Side-chain replacements in a minibinder against a bacterial protein

The target is a bacterial large polyvalent protein associated domain-containing protein, possibly a single domain of it.

Target sequence: MTQEISMGVQAQIAEIVQQFNETAFRYSMCRYVPRFEGAYLYLDRHDQGRVDPIVRLRWTGDMAGWECEIFRYSSERYESGESLFPESALIDGTVEGAMQAGLQAYPI

Starting binder sequence: MDEEARAILEEFRRRFEEYEEKADSHEAQSEILRELIAEYSEIRESAEKEGKLELVRQLDFILQDLARELVAIRAAREAEEAAR

The predicted pose of the binder on its target:
């Protein structure tokens, strides 16, 4: 059963992403830009018109229960964040953790 | 990105698909990954000298993935040997 991401959740995510962009990317031209498709939140990295997929999160009904996948450029597929970073403290079910994991996977 | 750069990335994809299909031991995986890293690092450096910035960016993503996978395969091999 696929749950869609509500407008209320989308608004919370917009605030979280804005905070991350204003801190972790403060001195960078990079920004995450959220995109919502069904149960999925895509966080693409935008850099002066370039758009690179980085992470995708599946909504499970809980702001601390997001399932994190990271885009693997060698295969052009999203793959489990836990598979790529076993036992990572960053993959903690939150959007914030996923954005940090994406930065660890593909440093700017 | 020009057609030559796209051909380079397409050839990489073909080789990586072959790796995914045919590499069936940690030794074979490591050997193929090291070869891919070496070859595409050289191509990346050439691309940088020629100012092919988009190709460099794509190859940097790819090379980061390959390096990460090689580390993971080494760890898996060590775990397999320790289990014997």
């Amino acid at each position: 059963m696929t749950q869609e991401i509500s407008m209320g959740v989308q608004a919370q995510i917009a605030e979280i992403v804005q905070q991350f962009n204003e801190t972790a990317f403060r001195y960078s031209m990079c920004r995450y830009v959220p995109r919502f498709e069904g149960a999925y939140l895509y966080l693409d990295r935008h850099d002066q018109g370039r758009v690179d997929p980085i992470v995708r999160l599946r909504w499970t009904g809980d702001m601390a229960g997001w399932e994190c996948e990271i885009f693997r450029y060698s295969s052009e597929r999203y793959e489990s964040g836990e598979s790529l970073f076993p036992e990572s403290a960053l993959i903690d079910g939150t959007v914030e953790g996923a954005m940090q994991a994406g930065l660890q996977a593909y440093p700017i | 990105m020009d057609e030559e750069a796209r051909a380079i990335l397409e050839e990489f994809r073909r080789r990586f698909e072959e790796y995914e299909e045919k590499a069936d031991s940690h030794e074979a995986q490591s050997e193929i990954l090291r070869e891919l890293i070496a070859e595409y690092s050289e191509i990346r450096e050439s691309a940088e000298k020629e100012g092919k910035l988009e190709l460099v960016r794509q190859l940097d993503f790819i090379l980061q993935d390959l390096a990460r996978e090689l580390v993971a395969i080494r760890a898996a091999r060590e775990a397999e040997e320790a289990a014997r």

All structures and binding effects described here come from computation rather than measurement.

The first candidate makes the replacement R57D in the starting design, the initial reference. On binder helix 3, R57 forms a salt bridge with target D52 and lies against target R50 despite their shared charge. Predicted binding moves sharply downward. No reliable pose emerges, probably because the shorter aspartate loses the bridge and brings negative charge toward D52.

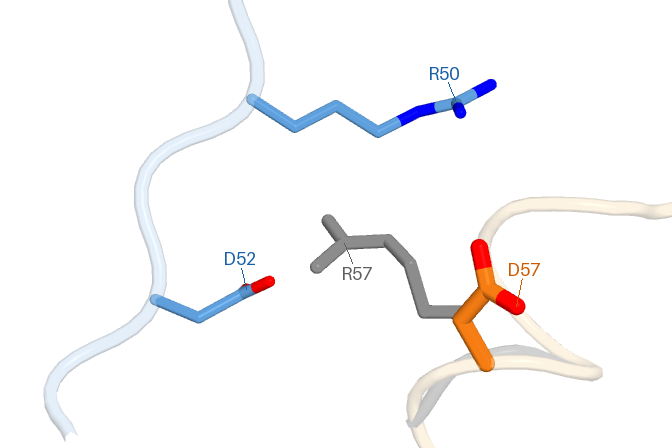
R57D overlaid on the reference pose near target R50 and D52, with the old side chain gray, the new one orange and target residues blue. Here and below, any dashes link polar atoms that lie close in one sampled model; the text goes by what most predictions agree on, which may be fewer bonds.

F61W/R68L alters two helix 3 residues. F61 sits among target R45, D52, Y73 and Y106, while R68 touches target F85 and A105 and hydrogen-bonds to the A105 backbone. The pair greatly weakens predicted binding, and the model cannot place the binder with confidence. Tryptophan may be too bulky for its site, but the two effects cannot be separated.

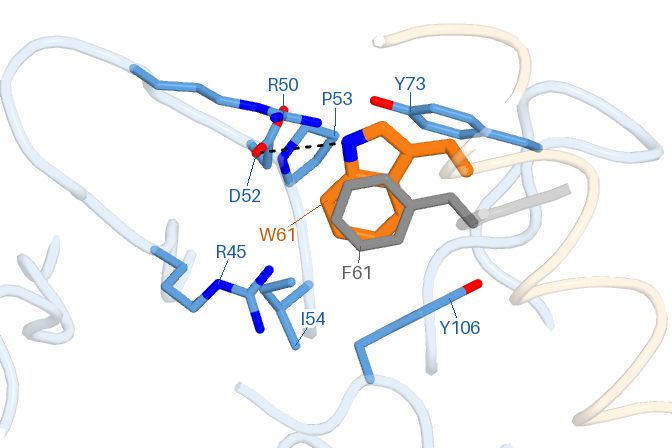
F61W among target R45, D52, Y73 and Y106.

F16Y adds a hydroxyl to a helix 1 ring that rests on target R72, S74 and S75. In this model, it appears to leave the binder better at binding. The tyrosine keeps only the serine contacts, while binder D65 stops packing on S74 and gains a salt bridge and a backbone hydrogen bond with R72. The benefit may therefore be indirect. This candidate becomes the reference.

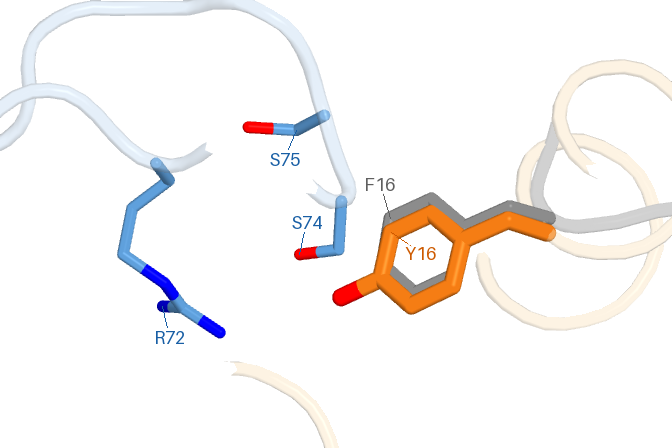
F16Y beside target R72, S74 and S75.

R57Q/D65E returns to helix 3, where R57 now bridges to target D47 as well as D52. Besides pairing with target R72, D65 hydrogen-bonds to target Y106 and the backbone of Y73 and S74. The computed effect is a steep decline, with no dependable pose. Glutamine cannot form salt bridges, and glutamate may overreach a closely fitted site; either could be responsible.

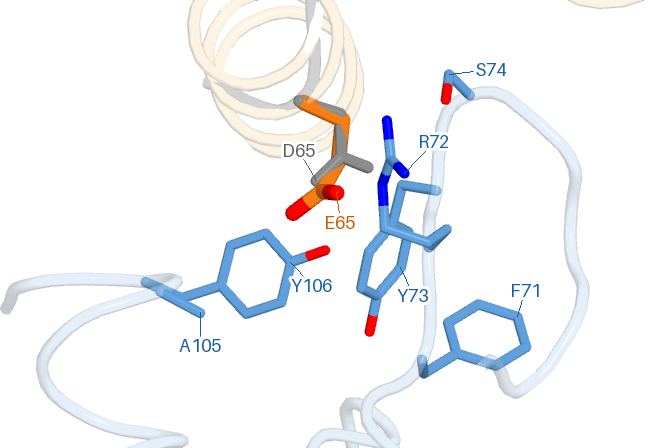
D65E overlaid on the reference pose near target R72, Y73, S74 and Y106.

A28E replaces a helix 2 alanine that has no steady contact with the target. It leaves predicted binding about as it is. The glutamate finds no partner either, and the reference stays.

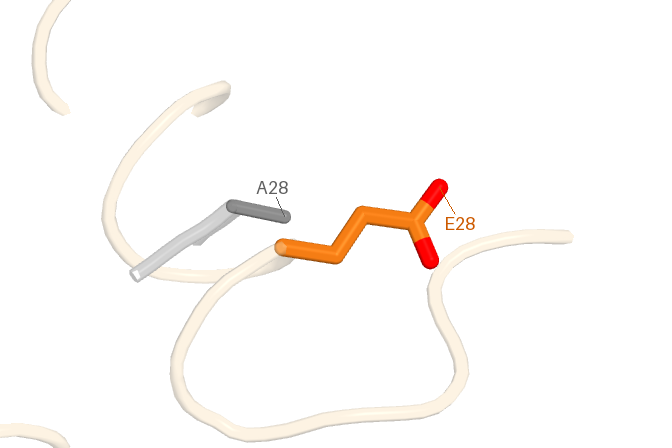
A28E, with no target residue close enough to draw.

D24N neutralizes a binder loop residue that also lacks lasting target contact. The modelled binder appears no better or worse. The asparagine likewise stays clear of the interface, and is not kept.

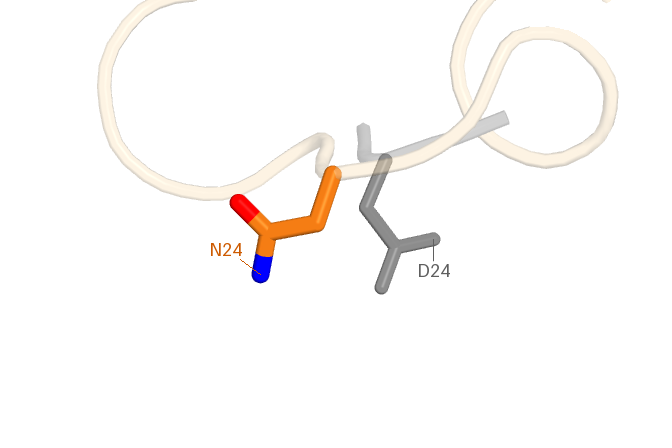
D24N, with no target residue within drawing range.

D65L replaces the aspartate bonded to target R72, Y73, S74 and Y106. Predicted binding falls steeply, and no trustworthy pose remains. Leucine has a similar branched shape but cannot make the side-chain hydrogen bonds or salt bridge, which suggests that filling the space is insufficient.

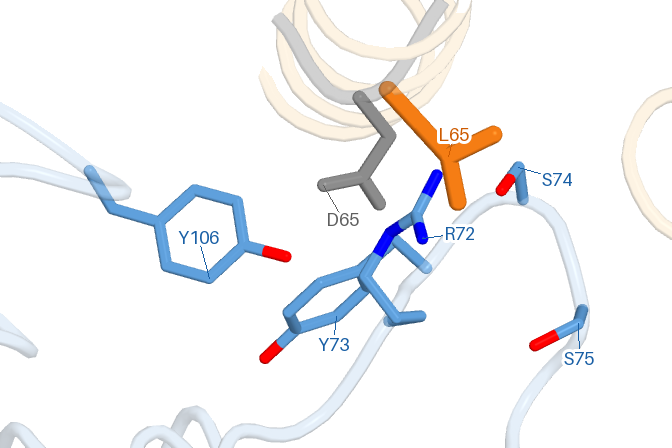
D65L overlaid on the reference pose near target R72, Y73, S74 and Y106.

D65Q puts an amide into the same network of bonds. It greatly weakens computed binding, again leaving the pose uncertain. Glutamine can hydrogen-bond, but it is longer and uncharged, so the site seems to need aspartate's charge, its short reach, or both.

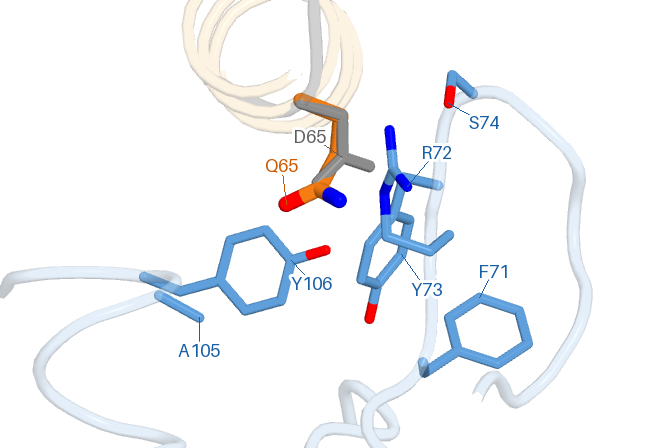
D65Q overlaid on the reference pose near target R72, Y73, S74 and Y106.

Y16N/D65Q combines that replacement with removal of the ring lying on target S74 and S75. In the model, the binder appears far worse and has no settled placement. Since D65Q alone does the same, little can be learned about Y16N.

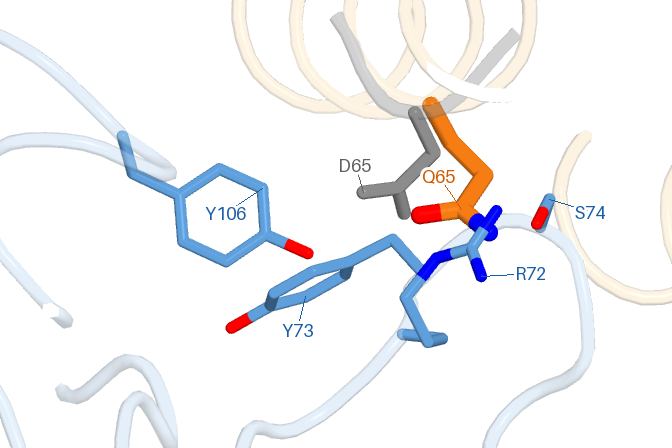
D65Q from the Y16N/D65Q candidate, overlaid on the reference pose near target R72, Y73, S74 and Y106.

F61R exchanges the ring seated among target R45, D52, Y73 and Y106 for a positive side chain. The predicted direction is downward. The arginine still touches the last three, bridging to D52 and hydrogen-bonding to Y73, but it brings like charge near R45. That repulsion and the lost aromatic packing plausibly outweigh the new bonds.

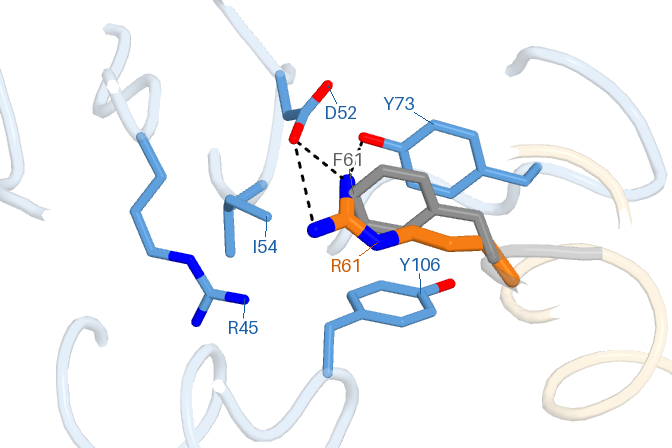
F61R among target R45, D52, I54, Y73 and Y106.

F12A/E20Q changes two helix 1 residues: F12 leans on target S74, and E20 pairs with target R77. Together they weaken predicted binding. Neither new residue holds a steady contact, so the cost could come from the missing ring, the missing charge, or both.

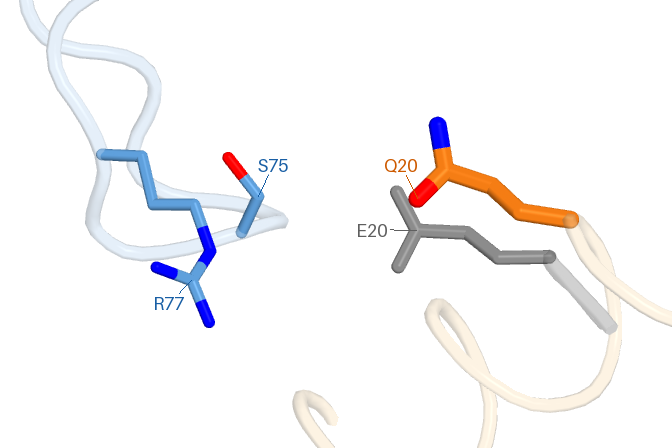
E20Q near target S75 and R77.

E20W/E69V removes two acids, one bridging to target R77 and the other, on helix 3, to target R72. The modelled binder appears about as good as before, and the reference is unchanged. W20 has no stable partner, while V69 touches target F85 and binder V71 reaches target P86. Binder Y16 and D65 gain hydrogen bonds to target R72 and S74, respectively, but shed some other contacts. Either the two bridges matter little or these gains offset their loss.

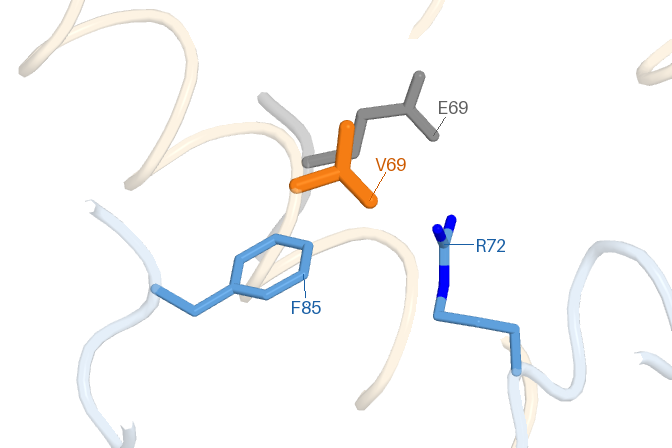
E69V beside target R72 and F85.

E17A/R68D replaces a helix 1 glutamate with no steady target contact and the arginine touching target F85 and A105, which in the reference lies near the positive target R72. Computed binding moves upward. A17 has no lasting contact, and D68 keeps F85 but gives up A105. Relief of repulsion with R72 is a likely reason, although neither replacement is tried alone. Both enter the reference.

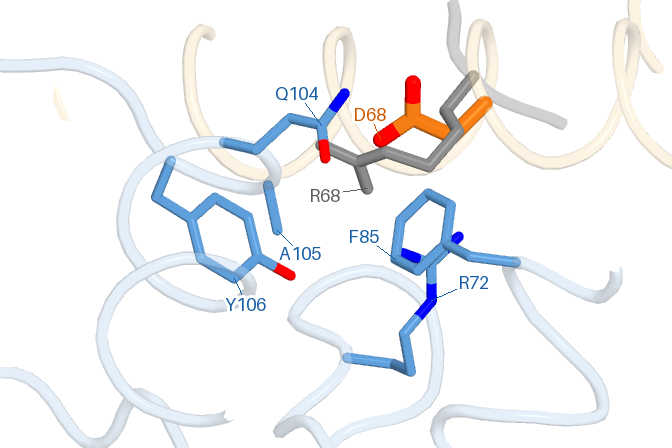
R68D near target R72, F85 and A105.

F12L/L66N alters two binder residues beside target S74, which F12 rests on and L66, on helix 3, only grazes. The pair weakens predicted binding. N66 hydrogen-bonds to S74 and binder Q64 reaches target P107, but L12 loses contact. Both candidates lacking F12 fare worse, suggesting that its ring matters, though each carries a second replacement.

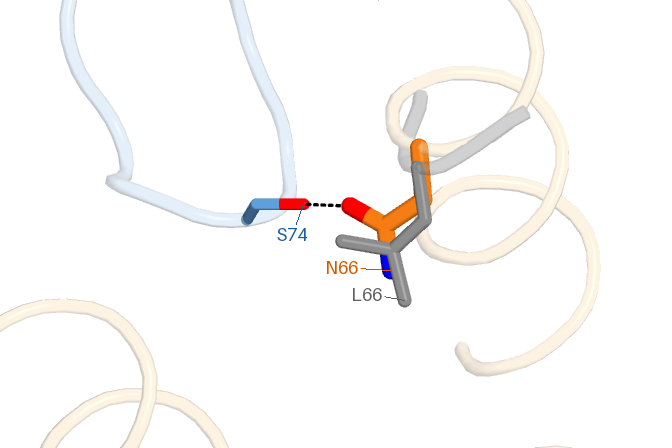
L66N beside target S74.

R57D is applied to the updated reference, where R57 still lies against target R50 and bridges to D52. The binder again appears far worse in the model, with no reliable pose. The improvements elsewhere apparently cannot compensate for reversing this charge.

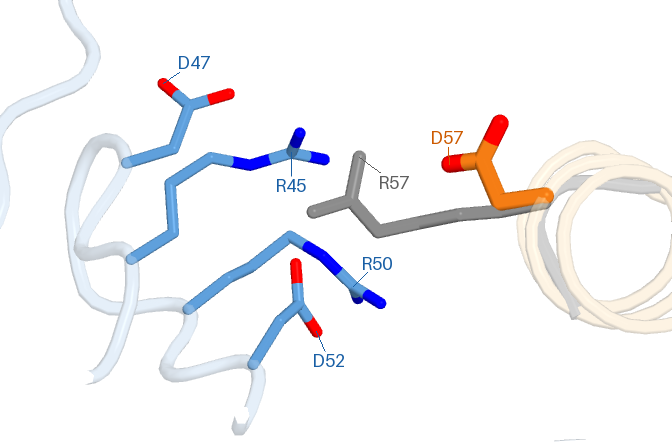
R57D overlaid on the reference pose near target R45, D47, R50 and D52.

Y16S/E20D shortens the ring-bearing residue on target S74 and S75 and the acid that bridges to target R77 near E79. Predicted binding drops sharply. S16 merely brushes S74 and D20 has no steady partner, although binder Q64 and D65 add contacts with target P107 and S74. Because the E20 bridge was lost without net cost in E20W/E69V, the missing ring is the likelier cause, though this is not isolated.

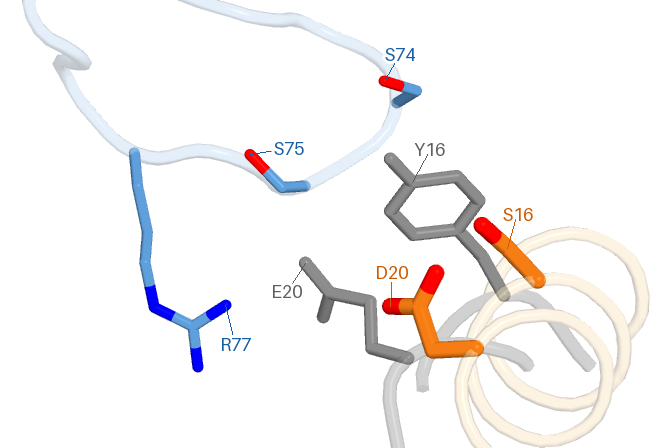
Y16S/E20D near target S74, S75 and R77.

Q64Y/E69D changes two helix 3 residues: Q64 lies against target Y106, and E69 now scarcely reaches target R72. The pair strengthens predicted binding. Y64 covers both Y106 and P107, and D69 forms a salt bridge with R72. Binder Y16 gains a hydrogen bond to R72, while binder D65 trades its R72 backbone bond and Y73 packing for packing and another hydrogen bond at S74. Broader aromatic contact and better charge pairing may both contribute. This candidate becomes the reference.

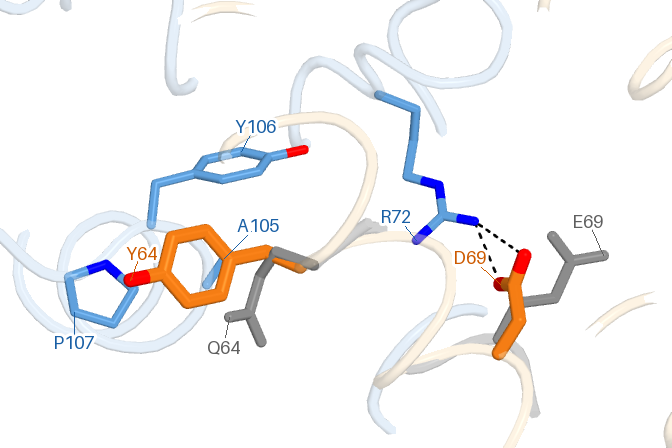
Q64Y/E69D near target R72, A105, Y106 and P107.

The best design overall thus carries F16Y/E17A/Q64Y/R68D/E69D. It is predicted to bind far better than the starting design, with a confidently modelled interface.

Final binder sequence: MDEEARAILEEFRRRYAEYEEKADSHEAQSEILRELIAEYSEIRESAEKEGKLELVRQLDFILYDLADDLVAIRAAREAEEAAR

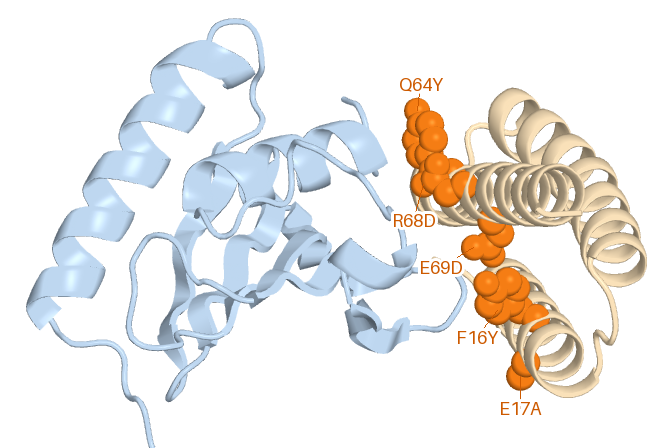
The whole final complex, with the target pale blue, the binder pale orange and side chains that differ from the start as orange spheres.

The predictions favor a binder anchored by three helix 3 residues: a positive R57 facing target D52, a phenylalanine at 61 among target R45, Y73 and Y106, and a short, acidic D65 engaging target R72, Y106 and the Y73 and S74 backbone. On helix 1, they favor tyrosine at 16 and probably phenylalanine at 12, both against target S74. With less certainty, since these arrive in pairs, they favor tyrosine at 64 over target Y106 and P107, and aspartates at 68 and 69 near target F85 and R72.

Binder R13, E54 and I62 also contact the target but are untested, the bridge from binder E20 looks less critical, and the replacements at 24 and 28 make little predicted difference. The changes to avoid are an acid at 57, a positive charge at 61 or probably 68, a longer or uncharged side chain at 65, and probably loss of either ring at 12 or 16.